# A minibinder against a DUF4286 family protein

The target is a DUF4286 family protein from Actinomycetes.

Target sequence: MTKRRYEILLPAEFNDGRLVMDACPMCVPESLKEVSDTFGAFTFRPDAAVGNWTADGRRYQDRLFALIVDVDDTAEHRAWIAHFKAHLLQRFEQLEIYVTSYPIDVH

Starting binder sequence: MKLTQVDLIQLLFLFQRVVLSYKRAKGIKIEDKNKFYDEAQKGYDDILDEAESDEDILKLLKEKVDELKKELGENKGKEAFDDIDNYIKELQ

The two are predicted to dock like this:
Amino acid sequence: MTKRRYEILLPAEFNDGRLVMDACPMCVPESLKEVSDTFGAFTFRPDAAVGNWTADGRRYQDRLFALIVDVDDTAEHRAWIAHFKAHLLQRFEQLEIYVTSYPIDVH
Amino acid sequence: MKLTQVDLIQLLFLFQRVVLSYKRAKGIKIEDKNKFYDEAQKGYDDILDEAESDEDILKLLKEKVDELKKELGENKGKEAFDDIDNYIKELQ
């Protein structure tokens, strides 16, 4: 069975600037529990990325958490990830959450 | 007793919230949110590195939380401190 790696980037801040760990301390753990209950494993990196951009001559930095899950590449799992993304969009109050995936070979 | 990865990440976020509440109660301004996350993460990771068991993680974390609470000398930031205290009790 071919495996697929999903990489999900979660924001450390809501769009209004509130810190997720302050305003919703359960948001990330609850998301991880959903993955753990379904697939039994994940990798989580609380410091995986810092996005940088410049607007009006000022620098901005976004902090992102990375959630990585490796699962069998099935239609059922793809549908589960799509449903999970919909939960994340609501939970984190986002218009979009960056979810990428690619096939992997596990040796 | 054994802590799951979800438990450890929940403890991380509760601890970061305690550190934030402590700084706010002390009048320390958070000017760089990413630096705050890094510093609070470091404090948590140091506890994990020092601990010799899962029980030791909870003990050391409780000691650090109690130290910060004592330094405030009043009920400032009570929600954050109560939440982590309650979660630690649930894990034990």

All structures and changes in binding here are computed predictions, not laboratory measurements.

## Binder helix 1 and the target's hydrophobic patch

The first variant makes F13→Q in helix 1 of the starting binder, the initial reference. F13 lies against target M21, V28, F44 and F65. With this substitution, the binder's predicted hold on the target loosens. Q13 keeps only target M21, and binder Y37 also loses target F65. A flexible polar amide probably cannot cover this nonpolar patch as the ring does.

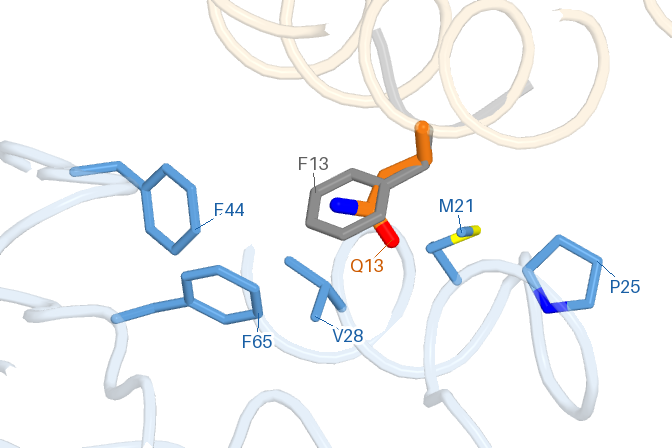
F13→Q, with the old side chain in gray, the new one in orange, and target M21, P25, V28, F44 and F65 in blue. Here and below, any dashes link polar atoms that lie close in one sampled model; the text follows the consensus of the predictions, so the two can differ.

I9→K changes a residue one turn earlier that touches target L32, F42 and F44. I'd call it a heavy loser for predicted binding. The variant has no reliable modelled pose, so its contacts are unknown. A likely cause is the cost of burying a charge among hydrophobic side chains.

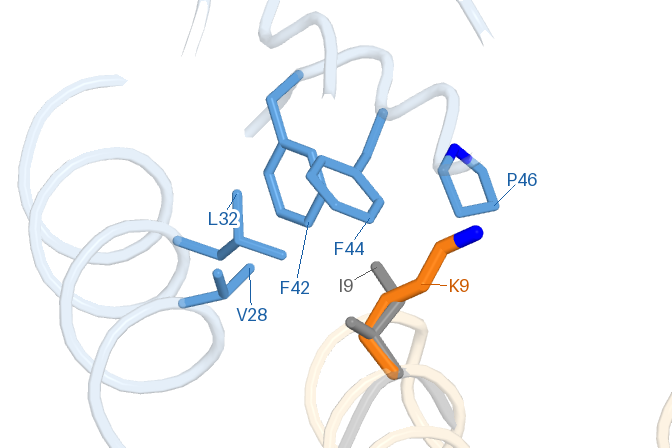
I9→K laid onto the earlier design's pose, with target V28, L32, F42, F44 and P46.

## Around target R63, D22 and P46

In binder helix 2, N34→Q lengthens an amide that rests against target R63 and hydrogen-bonds to it. In the computational screen, this is predicted to weaken binding. Q34 keeps both interactions, and binder K33 gains a salt bridge to target E13, but binder Q16, Y37 and Q41 lose target M21, F65 and P46, respectively. The extra length may shift how the helices sit.

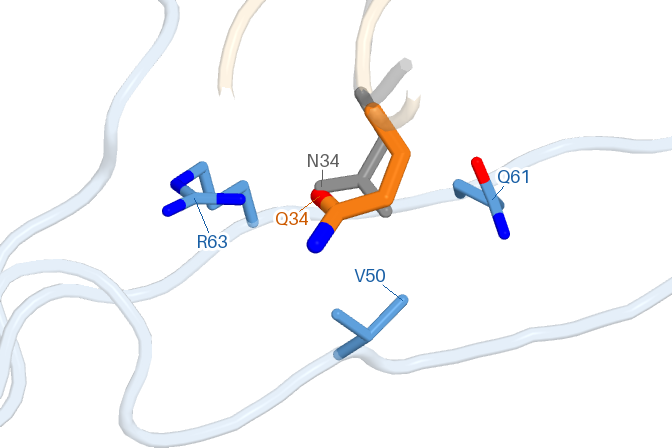
N34→Q beside target V50, Q61 and R63.

R24→K replaces a helix 1 arginine that forms a salt bridge with target D22. If it were made, binding would be expected to stay about the same. K24 forms the same bridge, which suggests that either positive group serves. The reference keeps R24.

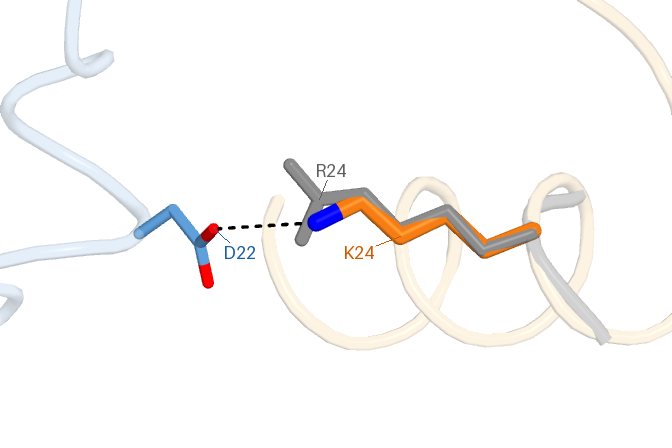
R24→K beside target D22.

L12→Y puts an aromatic ring on helix 1, where leucine touches P46 in a target loop. With this substitution, the modelled hold on the target loosens. Y12 still meets P46 and some contacts appear elsewhere, but binder Q16 loses target M21 and binder Q41 loses target P46. The larger ring may crowd its neighbours.

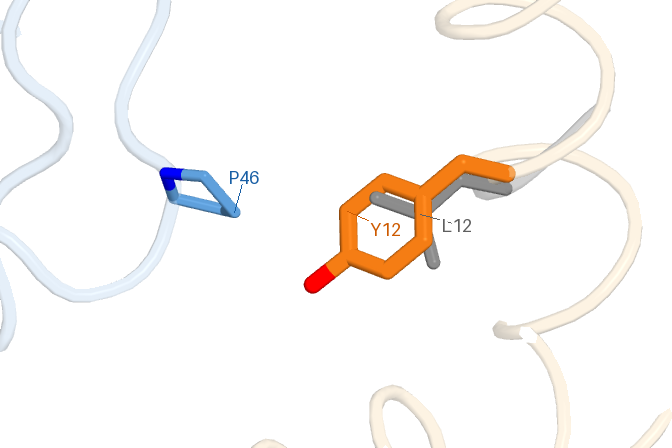
L12→Y beside target P46.

D38→S exchanges a helix 2 aspartate, salt-bridged to target R63, for a small neutral residue. I'd call it a winner for predicted binding, and it becomes the reference. S38 hydrogen-bonds to R63. On helix 1, Q10 gains a hydrogen bond to the backbone of target P25, F13 reaches target P29, and R17 settles against target D22. Serine may satisfy the arginine while letting the whole binder seat better.

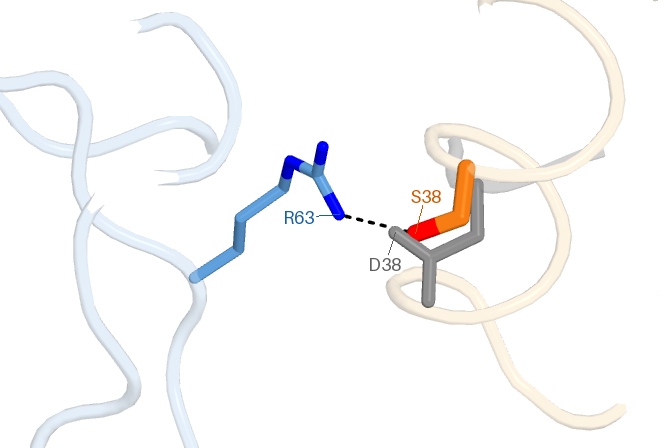
D38→S beside target R63.

S38→E replaces that serine, and its hydrogen bond to target R63, with a longer acidic side chain. This is predicted to weaken binding sharply, so S38 stays. E38 only grazes R63, the backbone of binder N34 loses its hydrogen bond to that arginine, and the recent gains at binder Q10 and F13 disappear. Taken together, aspartate, serine and glutamate suggest that compact fit matters more here than opposite charge.

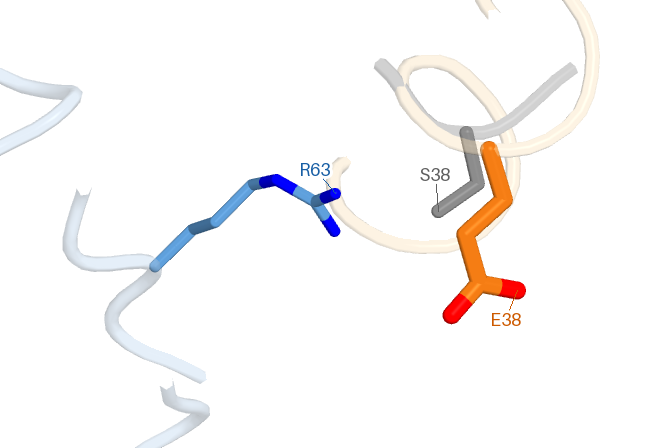
S38→E beside target R63.

## Target M21, D22 and R63, and the binder's outer surface

F36→V shrinks a helix 2 residue that covers target L19 and M21 in the reference. If it were made, binding would be expected to suffer severely. No dependable placement on the target emerges. Valine is probably too short to replace the ring, and its branching near the backbone may also suit the helix poorly.

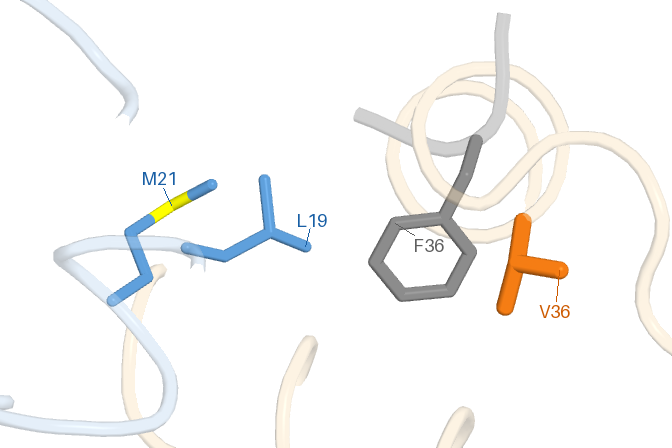
F36→V with target L19 and M21.

D7→E lengthens a helix 1 residue that has no consistent contact with the target. The predicted hold is essentially unchanged, and the reference keeps D7. E7 finds no lasting partner either, which probably explains the tolerance, although binder Q10 loses its hydrogen bond to target P25.

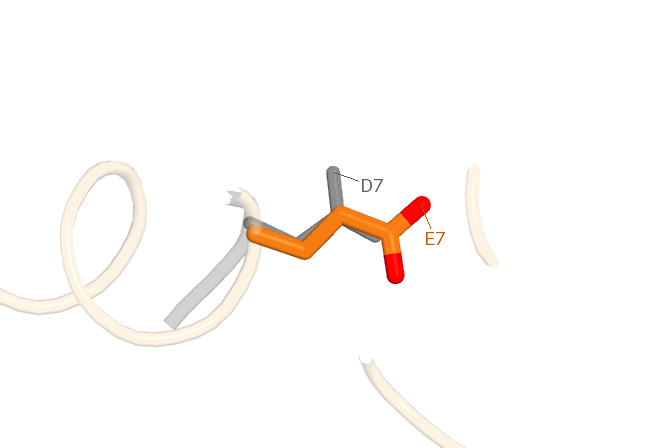
D7→E, with no target residue close enough to be drawn.

R17→F alters a helix 1 residue that lies against target D22 and P25 and forms a salt bridge with D22. I'd call it a loser for predicted binding, by a wide margin. F17 touches both residues but cannot pair with the charge. Binder V6 also loses target L32, and binder Y37 loses its hydrogen bond to the backbone of target M21. Nonpolar contact alone seems a poor substitute for the charge pair.

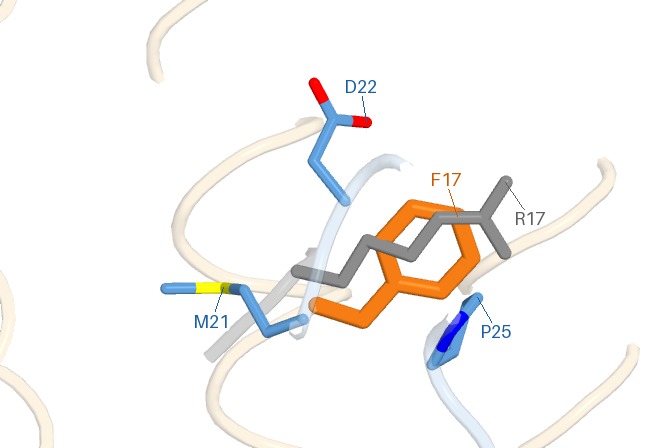
R17→F with target M21, D22 and P25.

N34→Q returns, now in the reference carrying S38. Here N34 touches target R63 and hydrogen-bonds to it through both side chain and backbone. The screen predicts much weaker binding. Q34 stays against R63 without those bonds, while binder Q10 loses target M26 and binder F13 loses target M21. Glutamine fares worse in both backgrounds, suggesting that asparagine's shorter reach sets a better spacing.

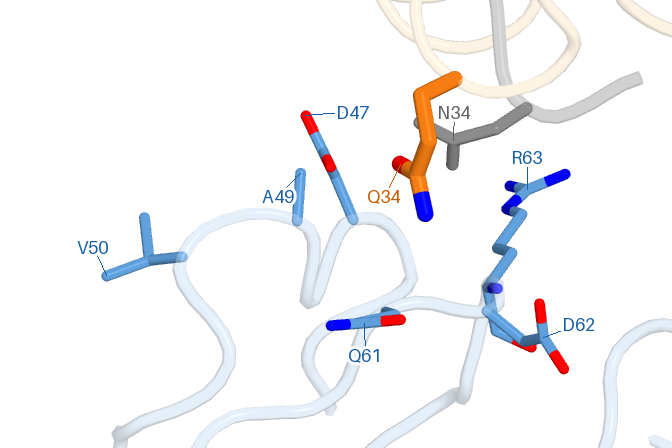
N34→Q with target D47, A49, V50, Q61, D62 and R63.

E63→D shortens a residue in binder helix 3 that makes no persistent target contact. If it were made, binding would probably be untouched, according to the prediction. D63 likewise has no steady partner. Binder Q10 again loses its hydrogen bond to target P25, so that bond seems to contribute little by itself. The reference keeps E63.

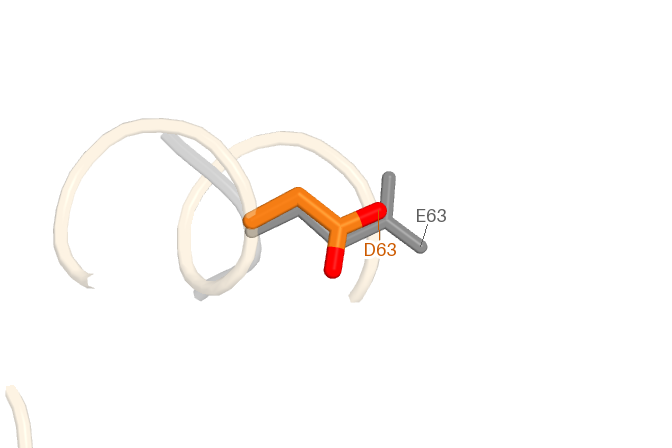
Binder E63→D, with no target residue near enough to be shown.

## Binder helix 1 along target P25 to K33

V6→I slightly enlarges a side chain that touches target L32 and F42. With it, the modelled hold on the target tightens, and I6 joins S38 in the reference. I6 keeps both partners and adds target P29 and K33, although binder I9 loses target F42 and binder Q10 loses target M26. The added carbon probably fills space along the target helix.

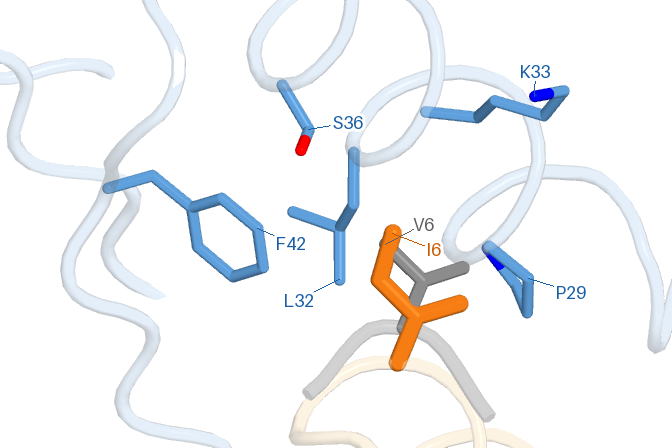
V6→I with target P29, L32, K33, S36 and F42.

Q10→G removes a side chain that touches target P29 and hydrogen-bonds to the backbone of target P25. I'd call it a winner for computed binding, and G10 is carried forward. Glycine only brushes target M26 and P29, but binder F13 now reaches target P25, and binder L14 meets target P25 and M26. Glycine usually costs helix stability, yet here the room it leaves may let the helices approach more closely.

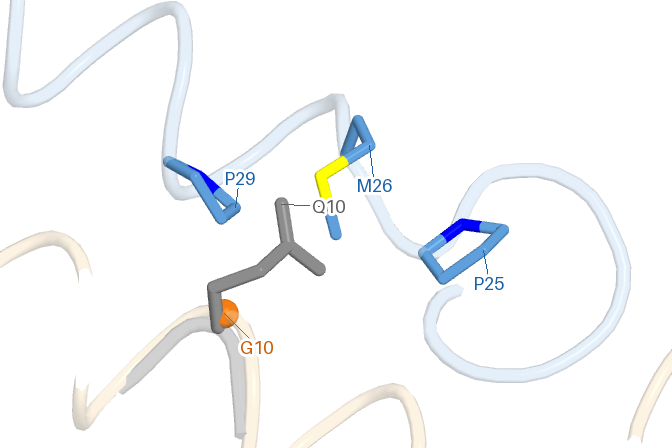
Q10→G with target P25, M26 and P29.

## The binder face over target M21, D22 and P46

Q16→N shortens a helix 1 amide that rests on target M21. This is predicted to weaken binding. N16 scarcely reaches the methionine, binder I6 loses target P29, and binder F13 loses target P25. Glutamine's extra methylene probably supplies the reach needed here, in contrast to binder position 34, where the shorter amide fares better.

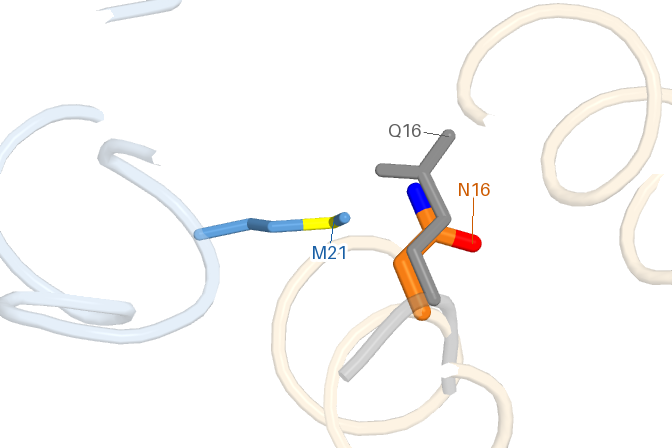
Q16→N beside target M21.

L12→V trims the leucine that touches target P46. If it were made, binding would be expected to weaken. V12 has no stable target contact, binder Q16 loses target M21, and binder K33 loses its hydrogen bond to the backbone of target G17. Valine appears too short and tyrosine too bulky for a space that leucine fits.

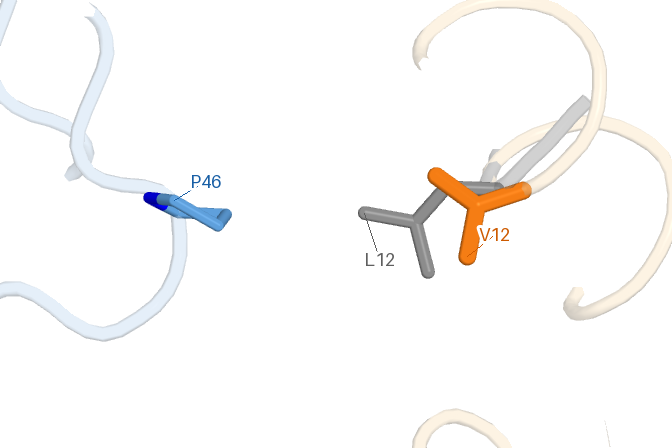
L12→V beside target P46.

F36→Y adds a hydroxyl to the ring that, in the current reference, lies on target M21. With it, the binder's predicted hold loosens. Y36 still touches M21, but hydrogen bonds are lost from binder Y37 to the backbone of target V20 and from binder Q41 to target R63. The hydroxyl may nudge helix 2, though the ring's own contacts do not explain the result.

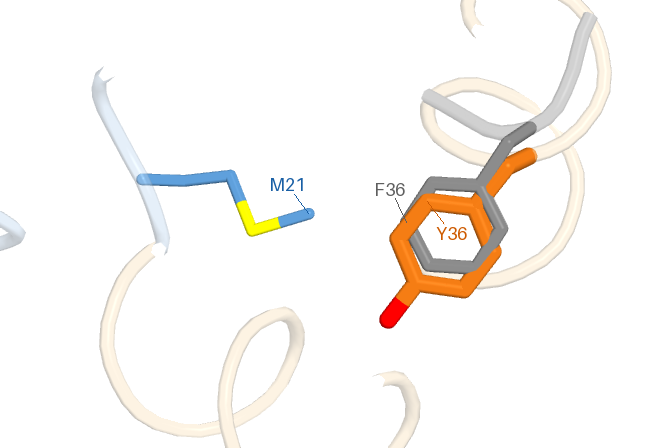
F36→Y beside target M21.

R17→I replaces an arginine that now lies against target M21 and D22, bonding to both the backbone and the charged side chain of D22. I'd call it a major loser for predicted binding. I17 touches only target P25, which binder F13 and L14 both lose. As with phenylalanine, the likely problem is that a hydrophobic side chain cannot supply the polar anchor to D22.

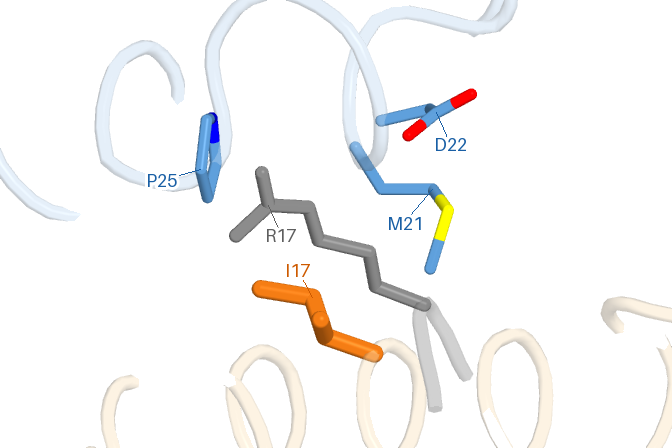
R17→I with target M21, D22 and P25.

## The whole interface

The best design carries V6→I, Q10→G and D38→S, and is predicted to bind far better than the starting binder, with a confidently modelled interface.

Final binder sequence: MKLTQIDLIGLLFLFQRVVLSYKRAKGIKIEDKNKFYSEAQKGYDDILDEAESDEDILKLLKEKVDELKKELGENKGKEAFDDIDNYIKELQ

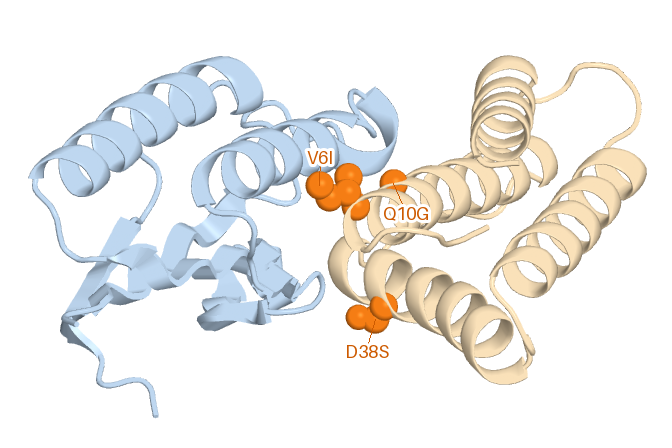
The final complex, with the target in pale blue, the binder in pale orange, and the side chains that differ from the start as orange spheres.

The predictions favor a closely fitted hydrophobic face on binder helix 1. I6 and I9 cover the region around target L32, F42 and F44, the F13 ring spans the patch from target M21 to F65, and a mid-sized L12 meets target P46. Glycine at binder position 10 appears to make room for F13 and L14 to reach the target helix. Target M21 is best served by the reach of binder Q16 and the plain aromatic ring of binder F36. Binder Y37 also makes extensive modelled contacts there, though no variant tests it.

Around this core, the predictions favor polar groups of the proper length. Target D22 pairs with binder R17 and with either arginine or lysine at binder position 24. Target R63 prefers the short hydrogen-bonding side chains of binder N34 and S38.

On the binder, the predictions argue against charge at position 9, a polar amide at 13, hydrophobic replacements at 17, longer side chains at 34 and 38, a shorter one at 16, and size changes in either direction at 12 and 36. Conservative substitutions at positions 7 and 63, which lack steady target contact, offer no predicted gain.